# Substitutions in a minibinder against a Pseudomonas immunity protein

The target, an immunity protein from Pseudomonas: MNHIKDIIINESIADVLTALAPISSQPRIDRLYTSYRFEALGTGELWNTYEKLIIDGVLARDERGRATKGPNWKEPDFITQEKYSLTEE

The starting binder, 91 residues long: SELRKLYNLIKSARNYEDAKEVLKQIRKILSSDLPLSPEEREVLEALAVYLEVLIKRSGGNISEEEFEVIREHVAKKVEDVIEFYEKRMNQ

Backbone model:
Amino acid sequence: MNHIKDIIINESIADVLTALAPISSQPRIDRLYTSYRFEALGTGELWNTYEKLIIDGVLARDERGRATKGPNWKEPDFITQEKYSLTEE
Amino acid sequence: SELRKLYNLIKSARNYEDAKEVLKQIRKILSSDLPLSPEEREVLEALAVYLEVLIKRSGGNISEEEFEVIREHVAKKVEDVIEFYEKRMNQ
Repeated sequence: MNHIKDIIINESIADVLTALAPISSQPRIDRLYTSYRFEALGTGELWNTYEKLIIDGVLARDERGRATKGPNWKEPDFITQEKYSLTEE
Repeated sequence: SELRKLYNLIKSARNYEDAKEVLKQIRKILSSDLPLSPEEREVLEALAVYLEVLIKRSGGNISEEEFEVIREHVAKKVEDVIEFYEKRMNQ
């Protein structure tokens, strides 16, 4: 995604994690939020949302503890509405 | 161990200066010969980046409540690294 900064800044944490967690490690996502939306870590909102999405079945964990798509996973609206895919996907 | 020392520094951290000591210890571990896996290293590197930004941005203005939240999450990540590391070293 070439618009990663704008996505981090503008979209809900839940939607960003739903889209990115199945394809990026948690430390990499933490680094993105550190760079572009730092307060999400300081308040605990990023980490708590990650766990909530797993509890809700939107995400799941594989045998190594990495996030995968869960049984309730669905593509977030910013993807289905092509909000950011004008030139880079 | 250096990882246990890091954990203890995090759990006892109360202020901005303590956060600097935590960052220093992470950097020491990352530059050492400790045989971290790529996954363990990635976690510690992300924590170092986070703490570096926290220190630069806060200027000592982080609330006690916010600091406690940060401390608990950072401690959890290091605890997971320790658990994974020790299992590998005992195999």

The site is largely helical. Binder helix 3 runs along the target's P27, R31, T34, F38 and L41, while helix 4 meets the target's D30, G42 and W47. All structures and binding effects here are computed, judged from a model's view of the interface rather than measured. Every substitution is in the binder, and each mutant is built on and compared with the best design so far.

## E42W/V69Q

What happens with E42W in helix 3 and V69Q in helix 4? The predicted loss is large, and the binder cannot be placed reliably. E42 had hydrogen-bonded to target S25, touched P27 and formed a salt bridge with R28, whereas V69 only grazed the target. Tryptophan cannot replace that charge, a plausible but unisolated cause.

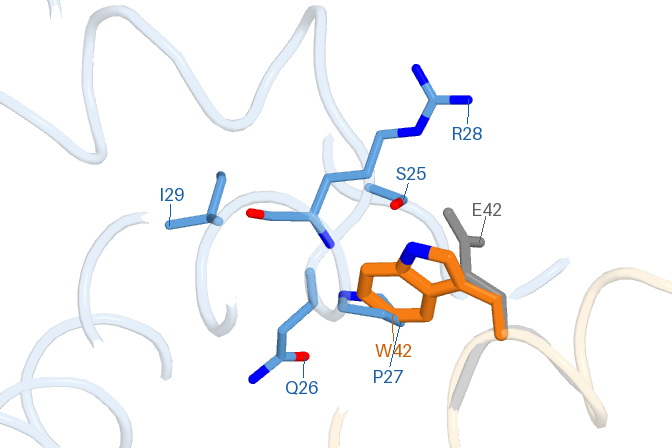
E42W overlaid on the earlier pose near target S25, P27 and R28, with the old side chain gray, the new one orange and target residues blue. The close-ups each come from a single predicted structure, whose polar contacts are dashed; some don't hold up in repeat predictions, and the text doesn't count them.

## V43A/H73F

How does V43A in helix 3 fare with H73F in helix 4? This mutant is predicted to bind far worse. V43 had rested on target P27 and H73 on target W47. Alanine offers less nonpolar surface, but without a trustworthy model of the complex, the contacts cannot assign blame.

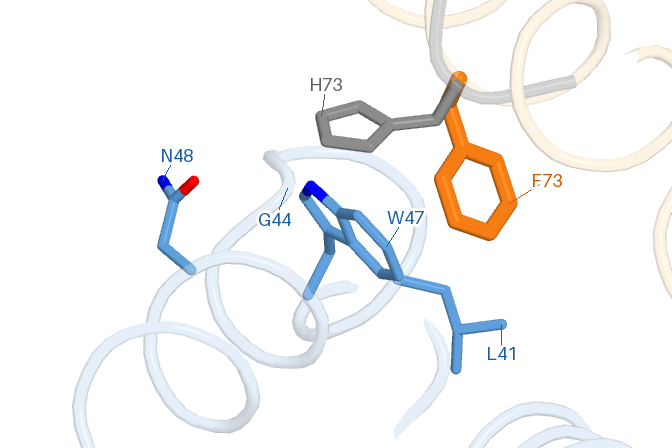
H73F beside target L41, G44, W47 and N48.

## V43G/V53L

What do V43G and V53L do in helix 3? The modelled interaction gets weaker. Glycine, with no side chain, scarcely reaches target P27, and L53 keeps target F38 but gives up T34. Either the thinner packing or glycine's tendency to loosen helices could contribute.

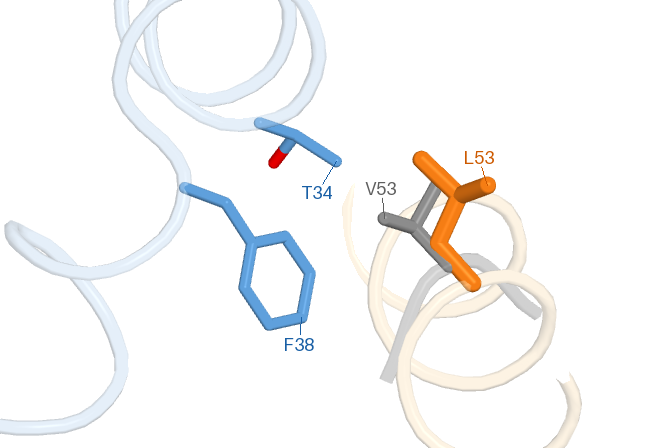
V53L beside target T34 and F38.

## H73F/K77R

What about H73F with K77R, both in helix 4? This is a predicted gain, and both are carried forward. F73 trades target W47 for D30 and L41. R77 also leaves W47, but keeps the salt bridge to target D30 and adds packing on Q26, perhaps through arginine's broader tip. Elsewhere, binder K76 settles on target W47 and binder E39 pairs with target R66. The credit is shared, though F73 is evidently tolerable in this setting.

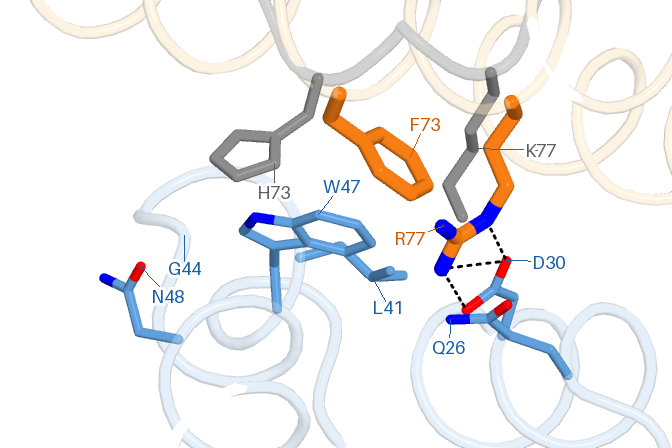
K77R and H73F with target Q26, D30, L41 and W47.

## V49E/R57F

How does helix 3 take V49E and R57F? They are expected to hurt badly. Where valine made slight contact, E49 packs on target T34 and forms a salt bridge with R31, as binder E45 now does too. But F57 holds no steady contact, whereas arginine lay on target F38 and paired with target E39. Binder E39 also loses target R66. The new charge pairs apparently cannot cover these losses.

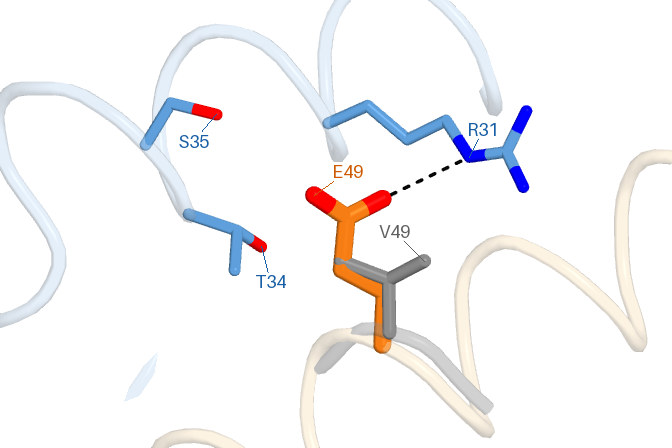
V49E beside target R31, T34 and S35.

## R77V

What does R77V do by itself in helix 4? It brings a large predicted loss and leaves the binding pose uncertain. Short, uncharged valine cannot reproduce arginine's salt bridge to target D30 and is unlikely to reach Q26, suggesting that length and charge matter here.

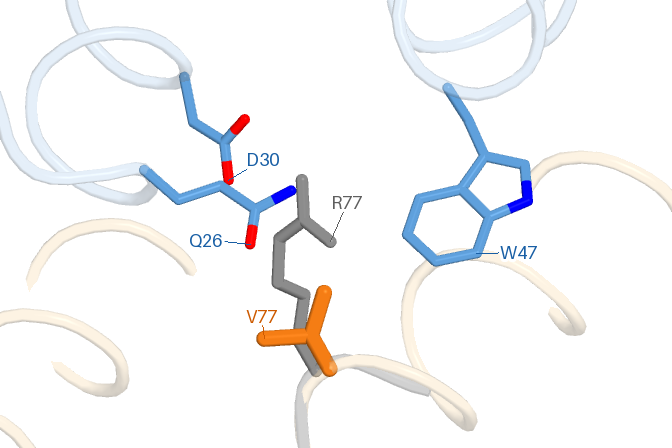
R77V overlaid on the earlier pose near target Q26, D30 and W47.

## E42D/V53P

What follows from E42D and V53P in helix 3? The modelled interaction gets much weaker, with no dependable placement. Aspartate keeps the charge but may fall short of target S25 and P27. Proline replaces a valine that sat on target T34 and F38, and lacks the backbone NH a helix needs. Either could be responsible.

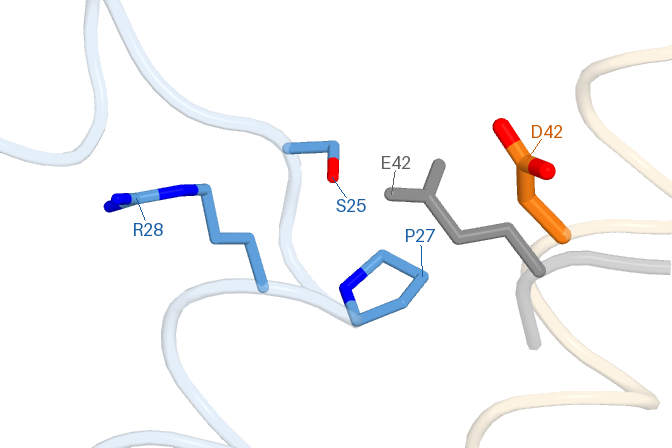
E42D beside target S25, P27 and R28.

## V43T/V49Y

What do V43T and V49Y bring to helix 3? The mutant is predicted to bind better and becomes the best design so far. T43 only brushes target P27, but Y49 turns a marginal contact into packing on target R31 and T34, plus a hydrogen bond to S35. Binder E45 gains a backbone hydrogen bond with target R31, while binder A46 loses that residue. Tyrosine's ring and hydroxyl look the likelier contributors, although the pair is not separated.

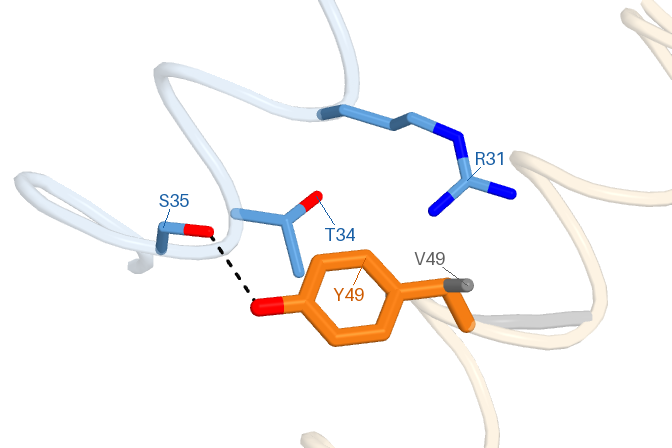
V49Y beside target R31, T34 and S35.

## R57Y/F84Q

How do R57Y in helix 3 and F84Q in helix 4 turn out? They give a large predicted loss, and no convincing complex emerges. Tyrosine cannot make R57's salt bridge to target E39, while F84 had only skimmed target R64. This echoes R57F, though both aromatic replacements come with a second substitution.

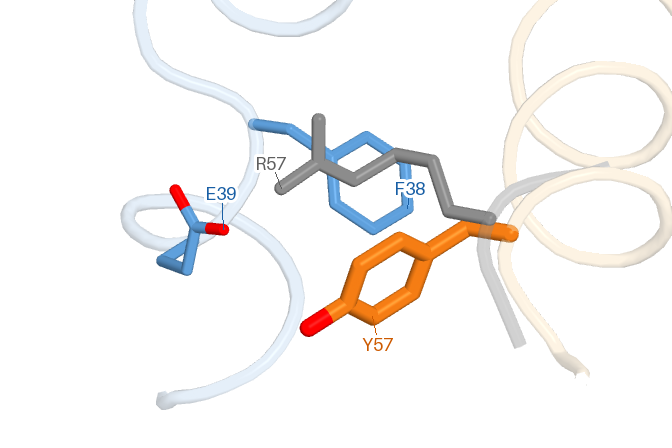
R57Y overlaid on the earlier pose near target F38 and E39.

## T43Q/A46S

What comes of T43Q and A46S in helix 3? Predicted binding is essentially unchanged, so neither is kept. Q43 packs on target P27 and hydrogen-bonds to Q26. S46 retains alanine's contact with P27 and bonds to its backbone. The new bonds may merely replace ones these polar groups would make with water.

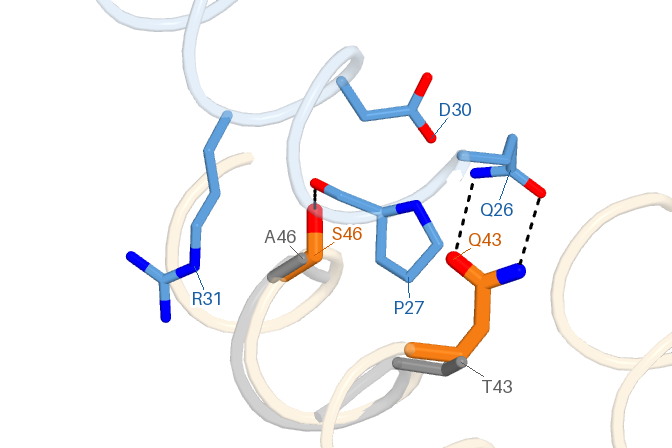
A46S and T43Q with target Q26, P27, D30 and R31.

## T43W/Y50S

What is the effect of T43W with Y50S in helix 3? Binding is predicted to be far worse. W43 packs on target P27, but Y50's spread across target T34, F38 and L41 shrinks to one serine hydrogen bond with T34. Binder R57 loses target E39 and binder R77 loses target Q26. New packing by binder A46 and I70 seems a poor exchange for the ring.

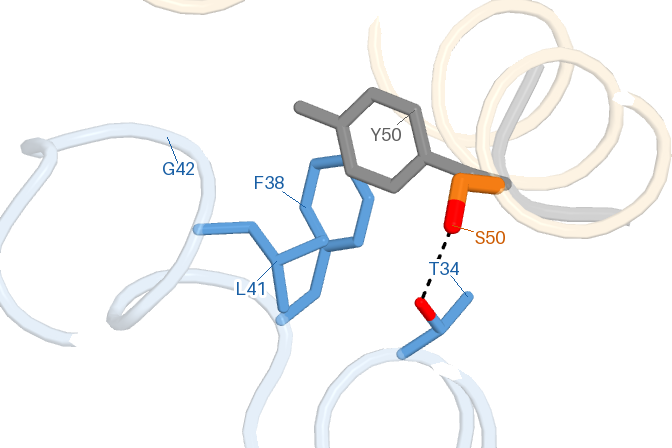
Y50S beside target T34, F38, L41 and G42.

## E21K

What does the charge reversal E21K do in helix 2? Predicted binding stays about level, and the change is not kept. Neither side chain steadily touches the target, which probably explains the indifference.

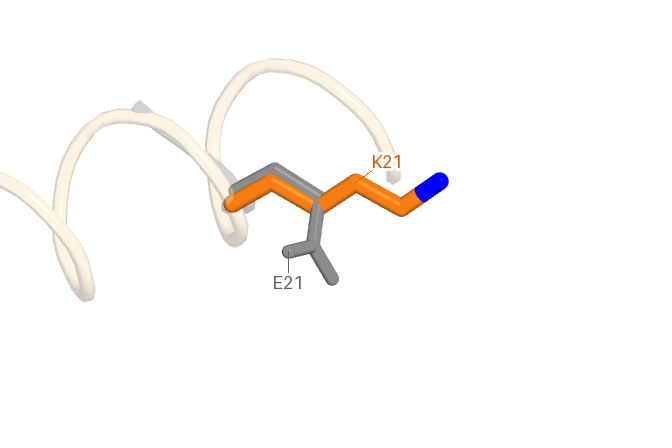
E21K, with no target residue close enough to draw.

## Y50K/E66R

And Y50K in helix 3 with E66R in helix 4? The modelled interaction weakens sharply. K50 keeps target L41 but loses T34 and F38. R66 in the binder, where glutamate barely met target G42, packs there and pairs with target E39, while binder R57 loses that partner. Binder A46, V69 and I70 add packing, yet lysine's slender, charged chain appears ill suited to the greasy patch tyrosine covered.

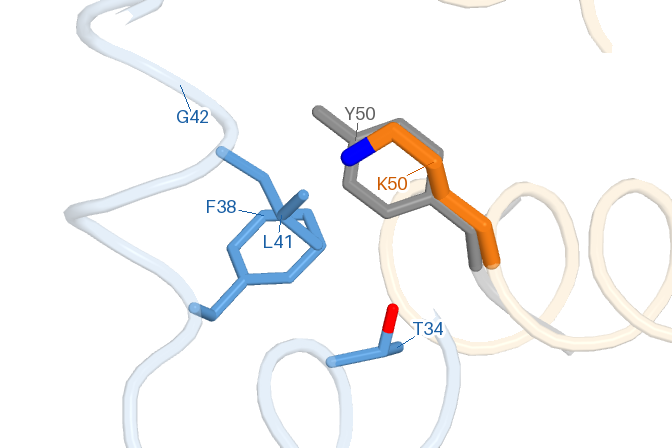
Y50K beside target T34, F38, L41 and G42.

## R77E

How does R77E fare in helix 4? It is expected to hurt severely, and the model finds no secure pose. An acid replaces the arginine that met target Q26 and D30, presumably turning attraction to D30 into repulsion. Like R77V, this single substitution argues for positive charge here.

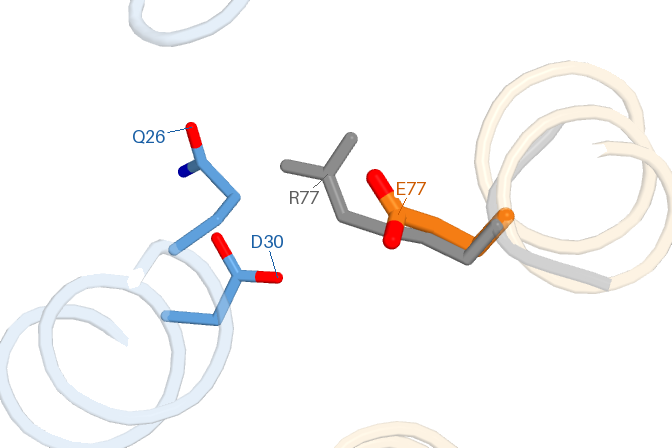
R77E overlaid on the earlier pose near target Q26 and D30.

## Y49V/R77K

What if Y49V and R77K restore two starting residues? The result is a large predicted loss. V49 hardly reaches target R31 and T34, and the hydrogen bond to S35 disappears, as does binder E45's bond with target R31. K77 still pairs with target D30 but misses Q26. That salt bridge is evidently not enough, though the two reversions cannot be weighed separately.

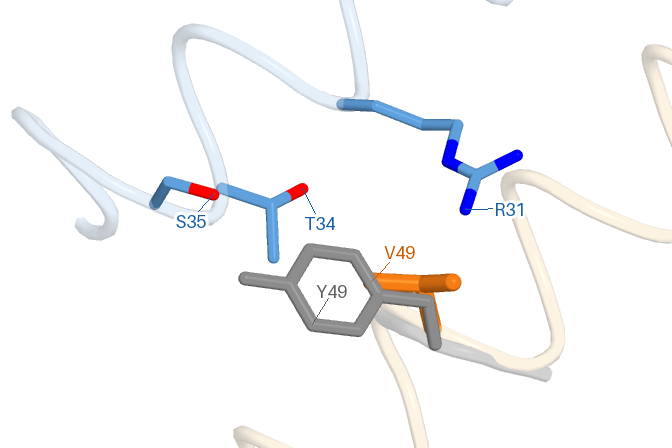
Y49V beside target R31, T34 and S35.

## I70V

What does trimming one carbon with I70V do in helix 4? It makes little predicted difference, so isoleucine stays. Packing on target G42 fades to a light touch, suggesting that this contact contributes little.

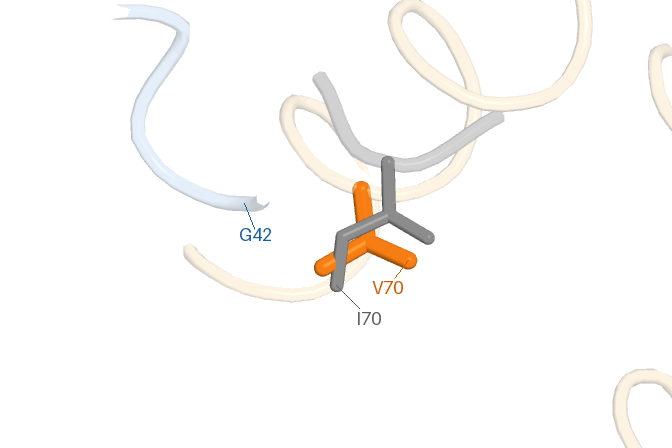
I70V beside target G42.

## F67L

And F67L, also in helix 4? It is expected to help, and is carried forward. Neither residue steadily contacts the target, so the effect appears indirect. Binder V69 gains target G44 and W47, binder A46 regains target R31, and binder F73 leaves target L41. The smaller side chain may let the helices settle differently, but the contacts do not establish how.

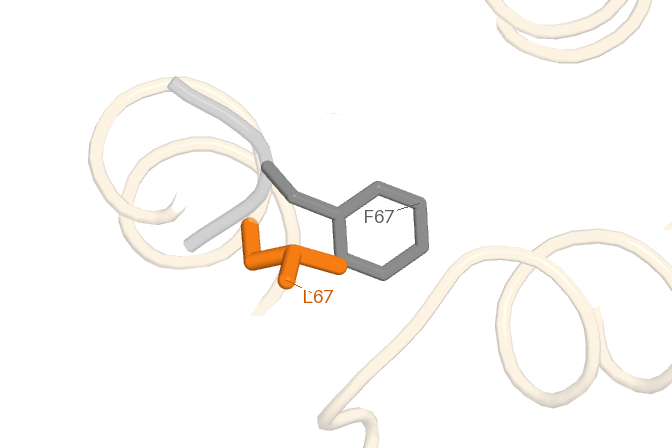
F67L, with no target residue close enough to draw.

## L54I/F84M

How do L54I in helix 3 and F84M in helix 4 compare? This mutant is predicted to bind much worse. I54 touches target F38 as leucine did, but M84 abandons target R64, on which F84 now packs. Binder E39 loses target R66 and binder V74 loses target W47. A flat ring may suit arginine better than a flexible chain does, though isoleucine's branching could also disturb the fit.

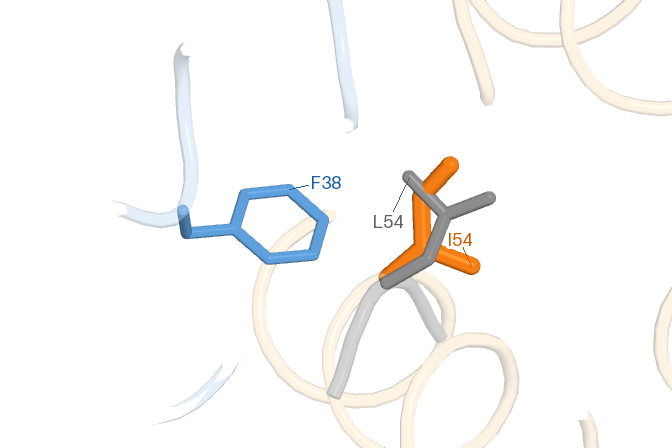
L54I beside target F38.

## Y50S/F84K

What results from Y50S in helix 3 with F84K in helix 4? The modelled interaction is far weaker. Y50's packing on target F38, L41 and W47 gives way to a hydrogen bond with T34, and K84 makes no steady contact, possibly repelled by target R64. Binder E39 loses target R66, V69 slides from target G44 and W47 to G42, and F73 returns to target L41. Both missing rings may matter.

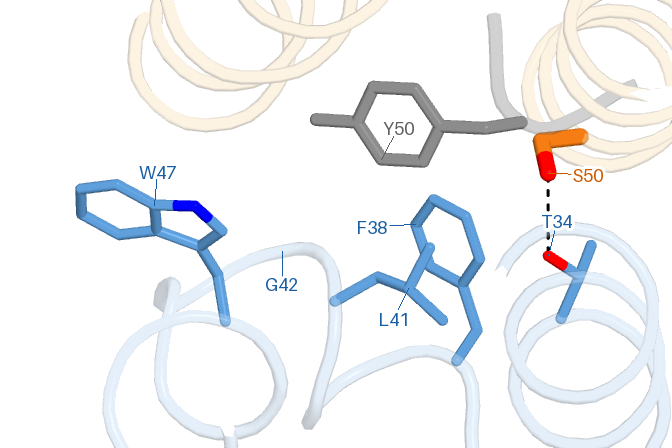
Y50S beside target T34, F38, L41 and W47.

## What this target wants

The best design overall carries V43T/V49Y/F67L/H73F/K77R. It is predicted to bind far better than the start, with a confidently modelled interface.

Its sequence: SELRKLYNLIKSARNYEDAKEVLKQIRKILSSDLPLSPEERETLEALAYYLEVLIKRSGGNISEEELEVIREFVAKRVEDVIEFYEKRMNQ

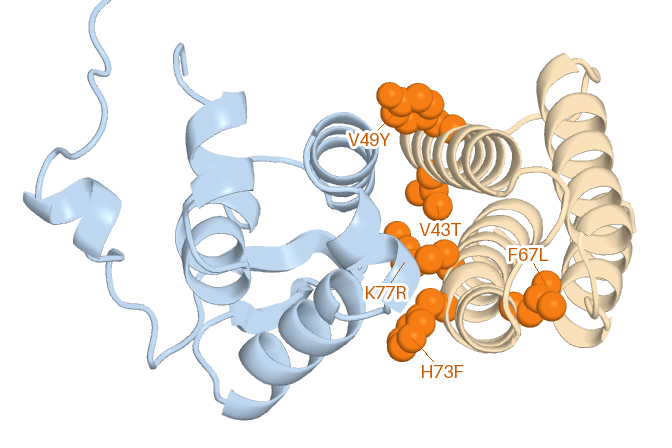
The whole final complex, with the target pale blue, the binder pale orange and side chains that differ from the start as orange spheres.

The predictions favor an aromatic and nonpolar center. Binder Y50, V53 and L54 cover target F38, while binder V69, F73 and V74 gather around target W47. Binder Y49 lies on target R31 and T34 with its hydroxyl toward S35, and binder F84 rests on target R64. Away from direct contact, leucine is preferred to phenylalanine at binder position 67.

Around this center, the predictions favor long, charged side chains: binder R57 for target E39, binder E39 for target R64 and R66, and binder E42 for target S25. Position 77 has the clearest evidence for arginine, since valine and glutamate each bring a large predicted loss alone, although its final modelled contact is with target Q26 and no longer D30.

The predictions also caution against losing the rings at binder positions 49, 50 and 84, replacing E42 or R57, or putting glycine or proline into helix 3, though all of that evidence comes from paired substitutions. Extra hydrogen bonds or salt bridges alone do not guarantee a predicted gain.